Substitutions in a minibinder against a barstar domain protein

The binder covers a surface of helices, a short strand and neighbouring loops on its target, a barstar (barnase inhibitor) domain-containing protein from Roseibium album. Every structure and outcome here is a computed prediction, with no measured affinity behind it.

Target sequence: MKRNIKGLTAGLSPLSRQTILQVESLAGAADVIETVDEARRAQKFDFDGNLMRTWPELVEEMGAGLGFQSGNNGYDFVLAAYRDCMRDVIDDHEAGVLLVISNAGRLLNRDRKYSFSQWVELIGDVALYAGETITDGQWWDRGPRYFKVILEVASSARTSRRS

Starting binder, 64 residues: MEDKIEIRRYSAPGVEAEIITKGGEMILNIASEKPLKSISKDLKGKSVEEAEKFLEEFIKKYLS

The two are predicted to dock like this:
Amino acid sequence: MKRNIKGLTAGLSPLSRQTILQVESLAGAADVIETVDEARRAQKFDFDGNLMRTWPELVEEMGAGLGFQSGNNGYDFVLAAYRDCMRDVIDDHEAGVLLVISNAGRLLNRDRKYSFSQWVELIGDVALYAGETITDGQWWDRGPRYFKVILEVASSARTSRRS
Amino acid sequence: MEDKIEIRRYSAPGVEAEIITKGGEMILNIASEKPLKSISKDLKGKSVEEAEKFLEEFIKKYLS
């Protein structure tokens, strides 16, 4: 009713400019991922929003999973540093990157400094970076790279009350 | 408690956009094809209708 939403298949297409996609079931998402060549070939990284309710928790989990070392305590790892590390992750994965976040309703929901909206803005910046064509005439030249984020969300019509 | 997330998606020739809400937060993302550009606006305190009006005005200027 409130949504005029393309299905997950359309959102996963490299032709779609949608970066943040939502699903109500990761099991169903896994089947769809296999049907889209670029999503199937992408490096997949799974994260649990229950473990990333604050910025320090997010940095710890994603740093470990994506292979960037913050070296920093908590909030000393600022948004700009996270953005730069995510851009490095894009540059390290020629086949592309697919982030899969379970329990996304918990993501940054207990943080007092950095919001979900600020994280979404950073993801958009990383997606724009991934989509660039670099034509410097040098060995690091590249075409666009695949980058998508799947958020597992509760149904808008039926929110779980088991907390 | 988990926050409820809703994503509303919109399209026009050369433009894709979304309004994302989570808890009390709202963000409007607009992506254009040429130039390849992304605009993100934190719309805390605005209604979805106000965000949709902003987006409609943006698309009209983009297509003009």

Each round makes substitutions in the baseline, the best binder so far, and compares the variant with it.

1. Q: Is R8L an upgrade? A: No, it is a large predicted downgrade. The binder's Arg8, in the first strand, has no steady target contact, yet with leucine there the complex cannot be modelled confidently. The contacts do not explain this, and the starting design remains the baseline.

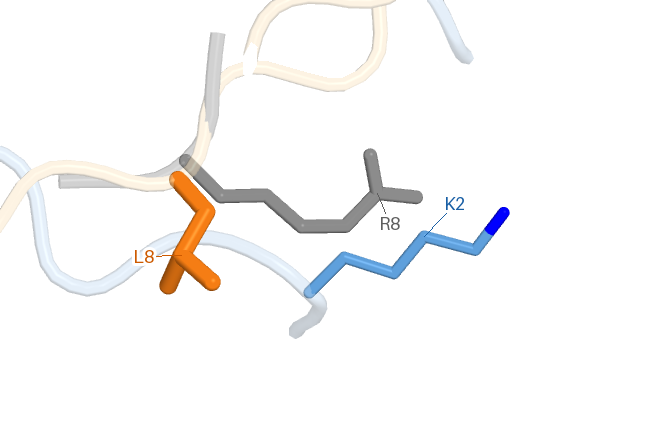
R8L overlaid on the earlier pose near target Lys2, with the old side chain gray, the new one orange and target residues blue. Only one of the repeated predictions is pictured each time, with dashes for its possible hydrogen bonds; some don't hold up in repeat predictions, and the text doesn't count them.

2. Q: Does E25K make this a better or a worse binder? A: A much worse one, by prediction. Glu25, in the binder's third strand, hydrogen-bonds to target Ser115 and Ser117 and to the backbone of Phe116 and Ser117, while resting against Phe116. Lysine leaves no reliable binding arrangement, probably because its amine cannot accept hydrogen bonds as a carboxylate does. Glu25 stays.

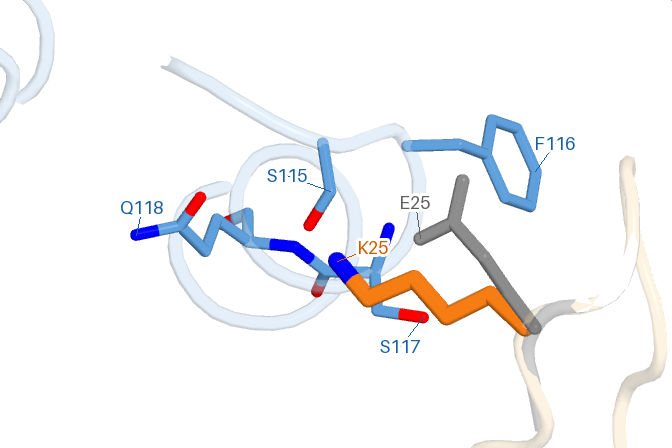
E25K overlaid on the earlier pose, with target Ser115, Phe116 and Ser117.

3. Q: Do E18I and N29L together compromise binding? A: They don't; they are predicted to strengthen it. The binder's Glu18 (second strand) and Asn29 (third strand) only graze target Ile20 and Val120, respectively. Now Ile18 packs against target Gln18, and Leu29 against Val120. The binder shifts: its Arg9 gives up a hydrogen bond to Gln18 and meets target Leu12, its Tyr10 reaches target Ile5, and its Ile20 reaches Val120. Nonpolar side chains seem to suit this partly greasy patch, though neither substitution can be credited alone. Both enter the baseline.

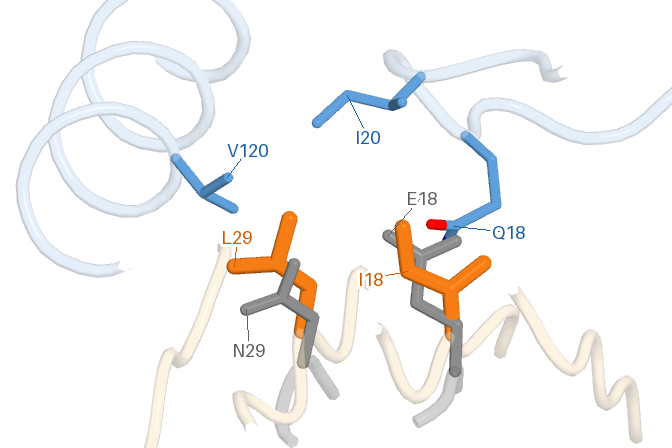
E18I and N29L with target Gln18, Ile20 and Val120.

4. Q: How does the I5E variant fare against the baseline? A: It is predicted to fare far worse. Ile5, in the binder's first strand, sits against target Ala104, Gly105 and Val153, and with glutamate no dependable complex emerges. These nonpolar neighbours probably offer a charged group little in exchange for the water it must shed. Ile5 is kept.

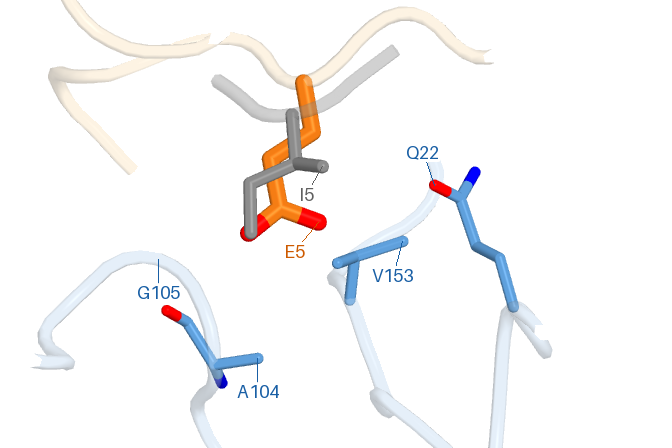
I5E overlaid on the earlier pose, with target Ala104, Gly105 and Val153.

5. Q: Would K22W help or hurt the interaction? A: Hurt, and badly, in the prediction. Lys22, in the binder's second strand, lies along target Gly105 and Phe116 and hydrogen-bonds to the backbone of Leu107. With tryptophan, the binder's placement becomes uncertain. A rigid double ring probably cannot copy a slim, flexible chain with a hydrogen-bond donor at its tip. The baseline is unchanged.

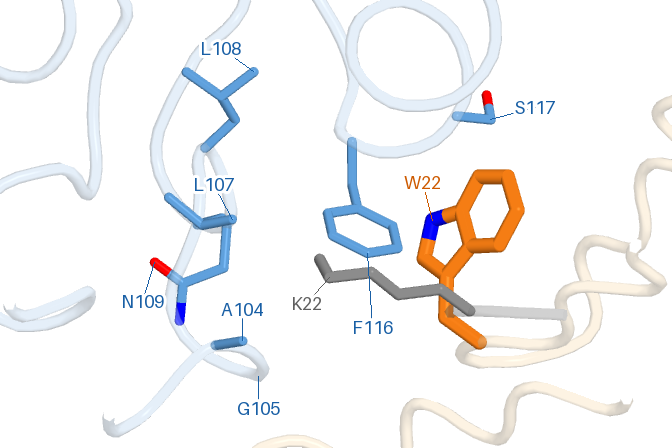
K22W with target Gly105, Leu107 and Phe116.

6. Q: Does R9S enhance binding? A: Yes, it enhances predicted binding. Arg9, in the binder's first strand, touches target Gly11 and Leu12 and makes a backbone-to-backbone hydrogen bond with Gly11, whereas Ser9 only brushes target Gln18. The binder's Ile18 gains contact with target Ile20, but its Tyr10 loses target Ile5, and its Glu52 loses target Arg3 and Ile5. A smaller side chain may let the strands settle better, although the contacts give no clear explanation. R9S is carried forward.

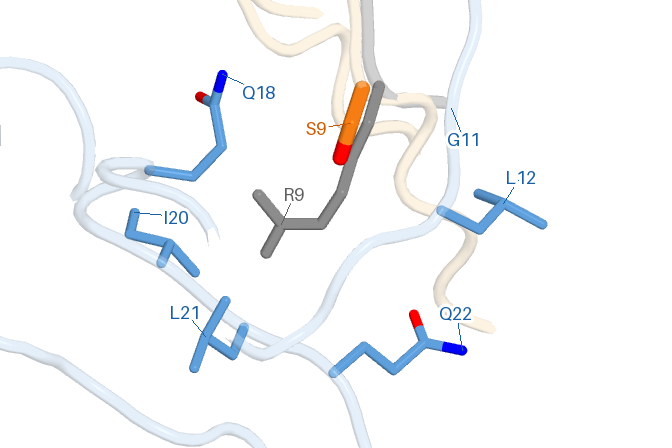
R9S with target Gly11, Leu12, Gln18 and Ile20.

7. Q: With Ser9 in place, is I5E an upgrade? A: No, it is again a large predicted downgrade. The binder's Ile5 still rests on target Ala104, Gly105 and Val153, and glutamate again yields no trustworthy complex. The repeat supports the inference that this patch is a poor home for a negative charge. Ile5 remains.

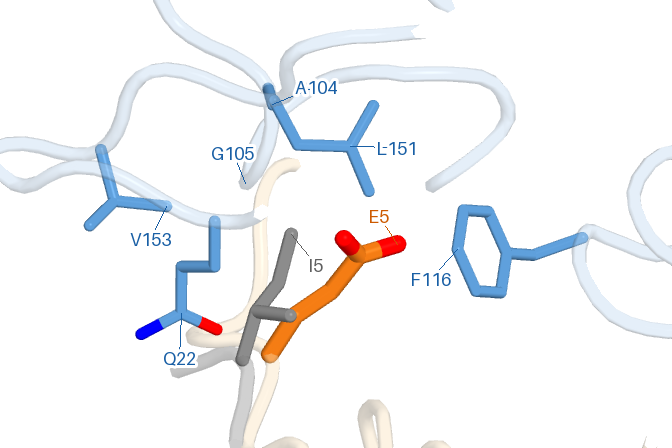
I5E overlaid on the earlier pose, with target Ala104, Gly105, Leu151 and Val153.

8. Q: Is the S40K variant a better or a worse binder? A: It is expected to be much worse. Ser40, in the binder's fourth strand, nestles against target Glu121 and hydrogen-bonds to it. Lysine could in principle form a salt bridge there, but the variant finds no convincing placement. There may simply be too little room, and serine stays.

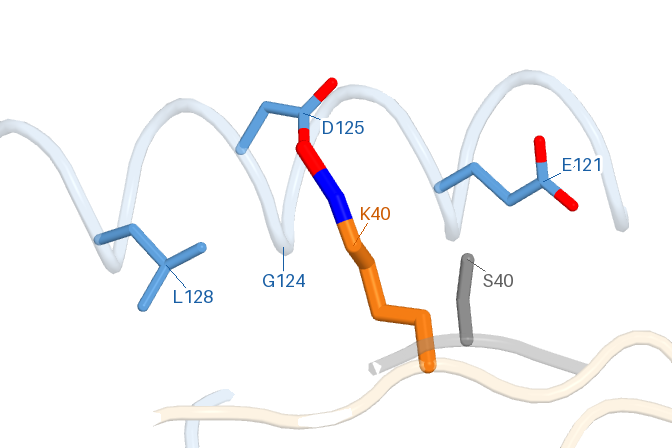
S40K with target Glu121, Gly124, Asp125 and Leu128.

9. Q: Do I5Y and I7Y together compromise binding? A: Yes, predicted binding is severely compromised. In the binder's first strand, Ile5 covers target Ala104, Gly105 and Val153, while Ile7 covers target Ile20 and Gln22. With two tyrosines, the complex is no longer confidently modelled. Their broad, polar-tipped rings may fit poorly where compact hydrocarbon chains sit, but either substitution could be responsible. Neither is kept.

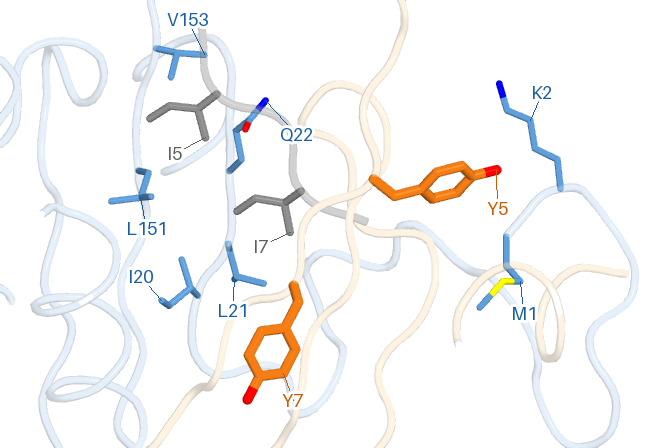
I5Y and I7Y overlaid on the earlier pose, with target Ile20, Gln22 and Val153.

10. Q: How does P13N fare against the baseline? A: It fares worse in the prediction. Neither proline nor asparagine at this binder loop position touches the target steadily, so the contacts offer no reason. Proline's rigidity may help shape the turn between the first two strands. Pro13 is retained.

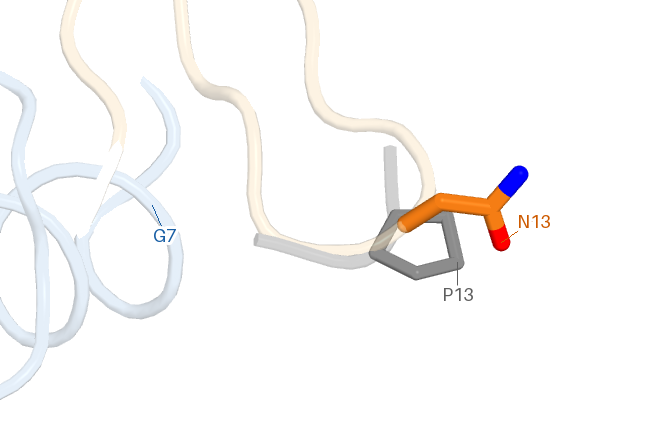
P13N near target Gly7.

11. Q: Would E6S help or hurt the interaction? A: It is predicted to hurt. Glu6, in the binder's first strand, only skims target Gln22, and serine does the same. That unchanged contact cannot account for the decline, and the baseline keeps Glu6.

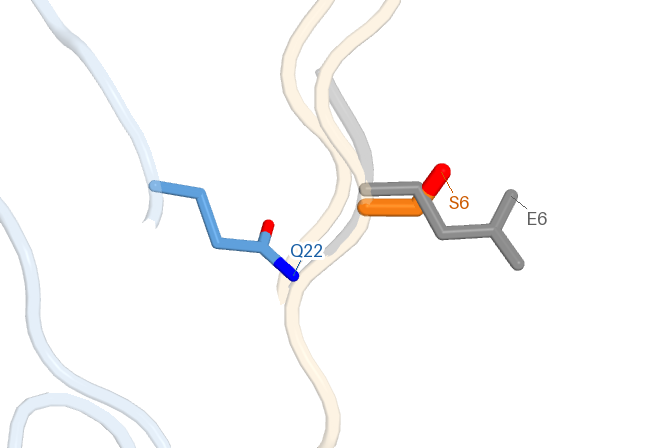
E6S with target Gln22.

12. Q: Does E52I enhance binding? A: No, it greatly reduces predicted binding. Glu52, on the binder's helix, makes only glancing contact with target Met1, yet isoleucine leaves the binding arrangement unresolved. So faint a contact explains little; the cost may lie within the binder, since isoleucine is less suited to a helix surface. Glu52 stays.

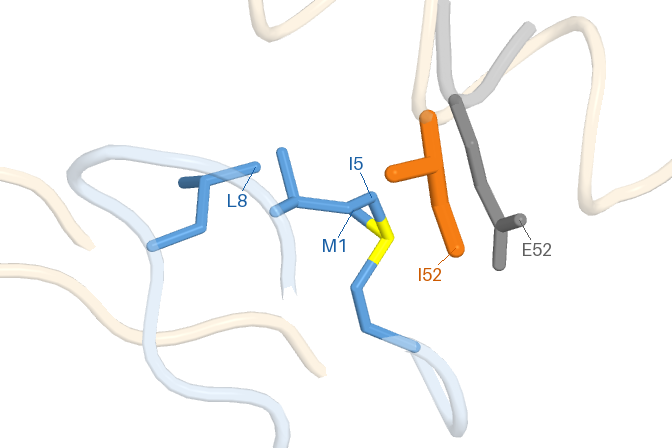
E52I overlaid on the earlier pose, with target Met1, Ile5 and Leu8.

13. Q: Is A31Q an upgrade? A: Yes, a large predicted upgrade. Ala31, in the binder's third strand, has no steady target contact, whereas Gln31 hydrogen-bonds to both the side chain and the backbone of target Thr19. Glutamine's reach, with an amide that both donates and accepts, probably supplies a new anchor. Elsewhere, the binder's Glu2 gains a salt bridge with target Arg106, its Arg8 meets target Arg3, and its Ser11 hydrogen-bonds to target Asn4. The gain comes despite binder Ile18 leaving target Ile20, and binder Lys22 and Glu25 losing bonds to the backbone of target Gly105 and Phe116, respectively. A31Q joins the baseline.

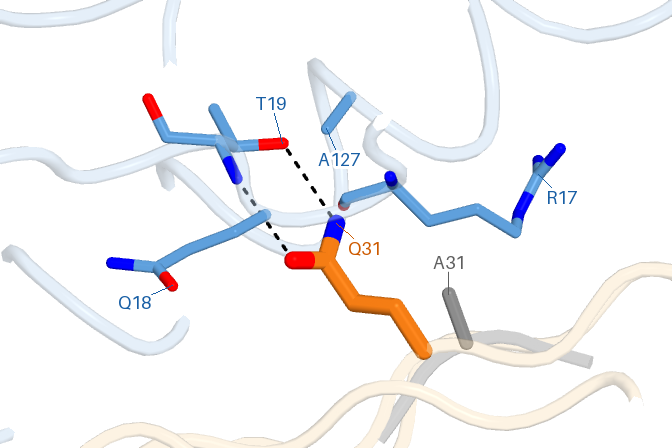
A31Q with target Arg17, Gln18, Thr19 and Ala127.

14. Q: Does L55D give a better or a worse binder? A: A far worse one, as modelled. Leu55, on the binder's helix, packs against target Met1, and aspartate gives no credible complex. A short, charged side chain is a poor partner for methionine and may also unsettle the helix. Leu55 is kept.

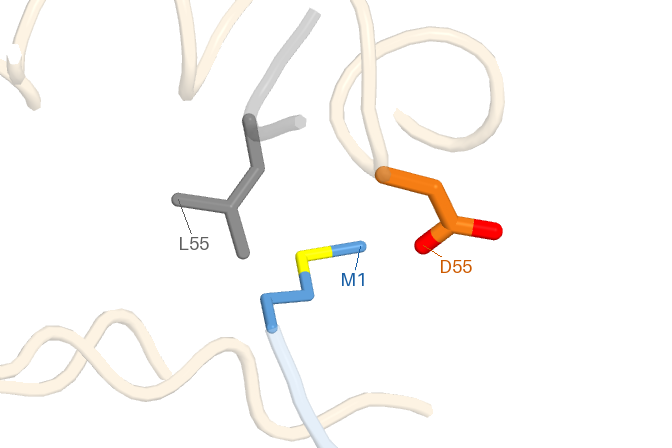
L55D overlaid on the earlier pose, with target Met1.

15. Q: Does S40L compromise binding? A: Yes, predicted binding is heavily compromised. The binder's Ser40 sits against target Glu121, and leucine, like lysine before it, prevents a confident placement. Since a charged and a nonpolar replacement both fare badly, their greater size or the missing hydroxyl is the likely cause. Ser40 remains.

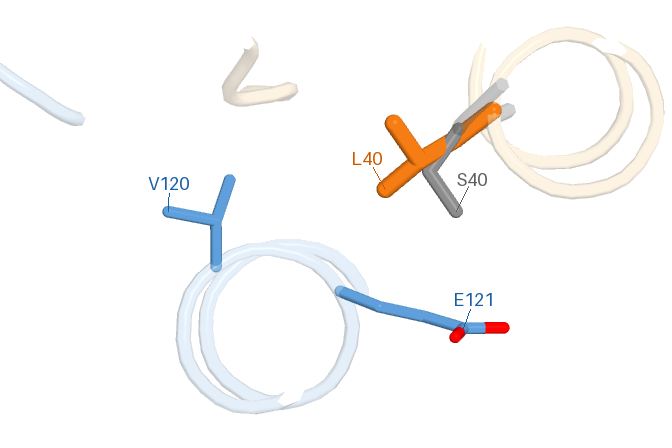
S40L overlaid on the earlier pose, with target Val120 and Glu121.

16. Q: How does L36F fare against the baseline? A: Its predicted binding is far worse. Leu36, in a binder loop, contacts target Leu128, Gly131 and Glu132; phenylalanine keeps only the first two. The binder's Ser9 and Ser11 also lose their backbone pairing with target Asn4 and Lys2. Its Tyr10 moves from target Arg3 to Ile5, and its Ile18 regains target Ile20. The larger ring may nudge the binder enough to disturb that distant pairing. Leu36 stays.

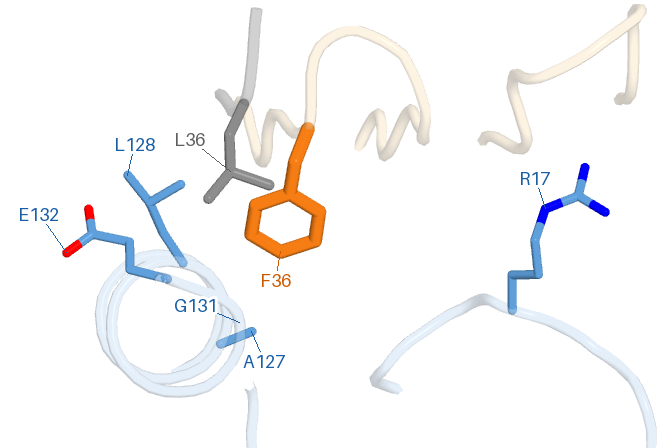
L36F with target Leu128, Gly131 and Glu132.

17. Q: Would R8P help or hurt the interaction? A: It is predicted to hurt greatly. The binder's Arg8 now packs against target Arg3 despite their like charges, while proline only grazes target Asn4, Ile5 and Gln18. The binder shifts: its Met1 loses a hydrogen bond to target Asn109, its Glu2 leaves target Gly105 and Arg106, and its Asp3 picks up target Gly7 and Thr9. Proline tends to disrupt strands, but leucine also fares badly here, so arginine itself may support the fold or pose. It is retained.

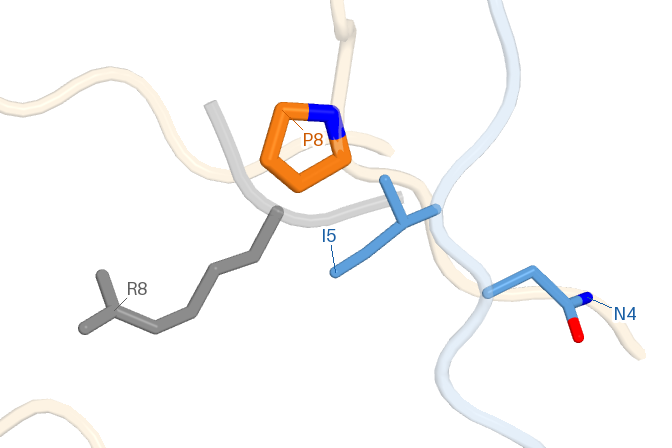
R8P with target Asn4 and Ile5, the old binder overlaid on the new pose.

The best design overall comes from round 13 and carries R9S, E18I, N29L and A31Q. It is predicted to bind far better than the starting design, with a confidently modelled interface.

Final binder: MEDKIEIRSYSAPGVEAIIITKGGEMILLIQSEKPLKSISKDLKGKSVEEAEKFLEEFIKKYLS

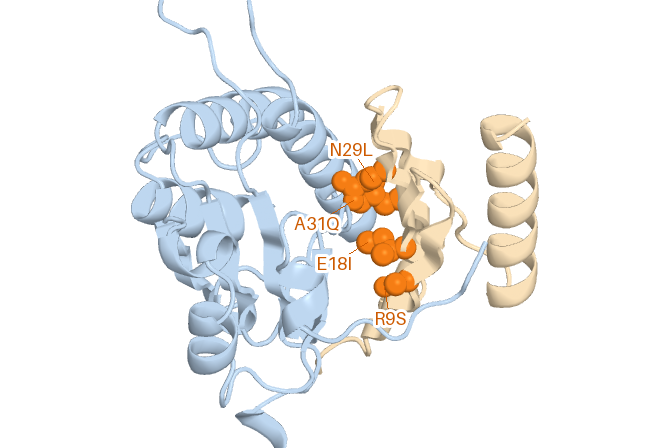
The final complex, with the target pale blue, the binder pale orange and the side chains that differ from the start as orange spheres.

For this target, the predictions favor aliphatic side chains on its nonpolar patches: binder Ile5 on Ala104, Gly105 and Val153, Leu36 on Leu128, and Leu55 on Met1. Binder Ile7 on target Ile20 fits this pattern, as do binder Ile18 and Leu29 on target Gln18 and Val120, though these are only tested in pairs.

They also favor well-placed polar groups: binder Gln31 for target Thr19, the Glu25 carboxylate for target Ser115 and Ser117, and slender Lys22 for the backbone of target Leu107. Small serines suit binder position 40, against target Glu121, and position 9, where the first strand pairs with the target's N-terminal segment.

The predictions argue against negative charge at binder positions 5 and 55, charge reversal at 25, bulk at 40, and aromatic rings at 22, at 36, or at 5 and 7 together. They also favor keeping the binder's Glu6, Arg8, Pro13 and Glu52, which shows that a residue with little or no target contact is not necessarily free to change.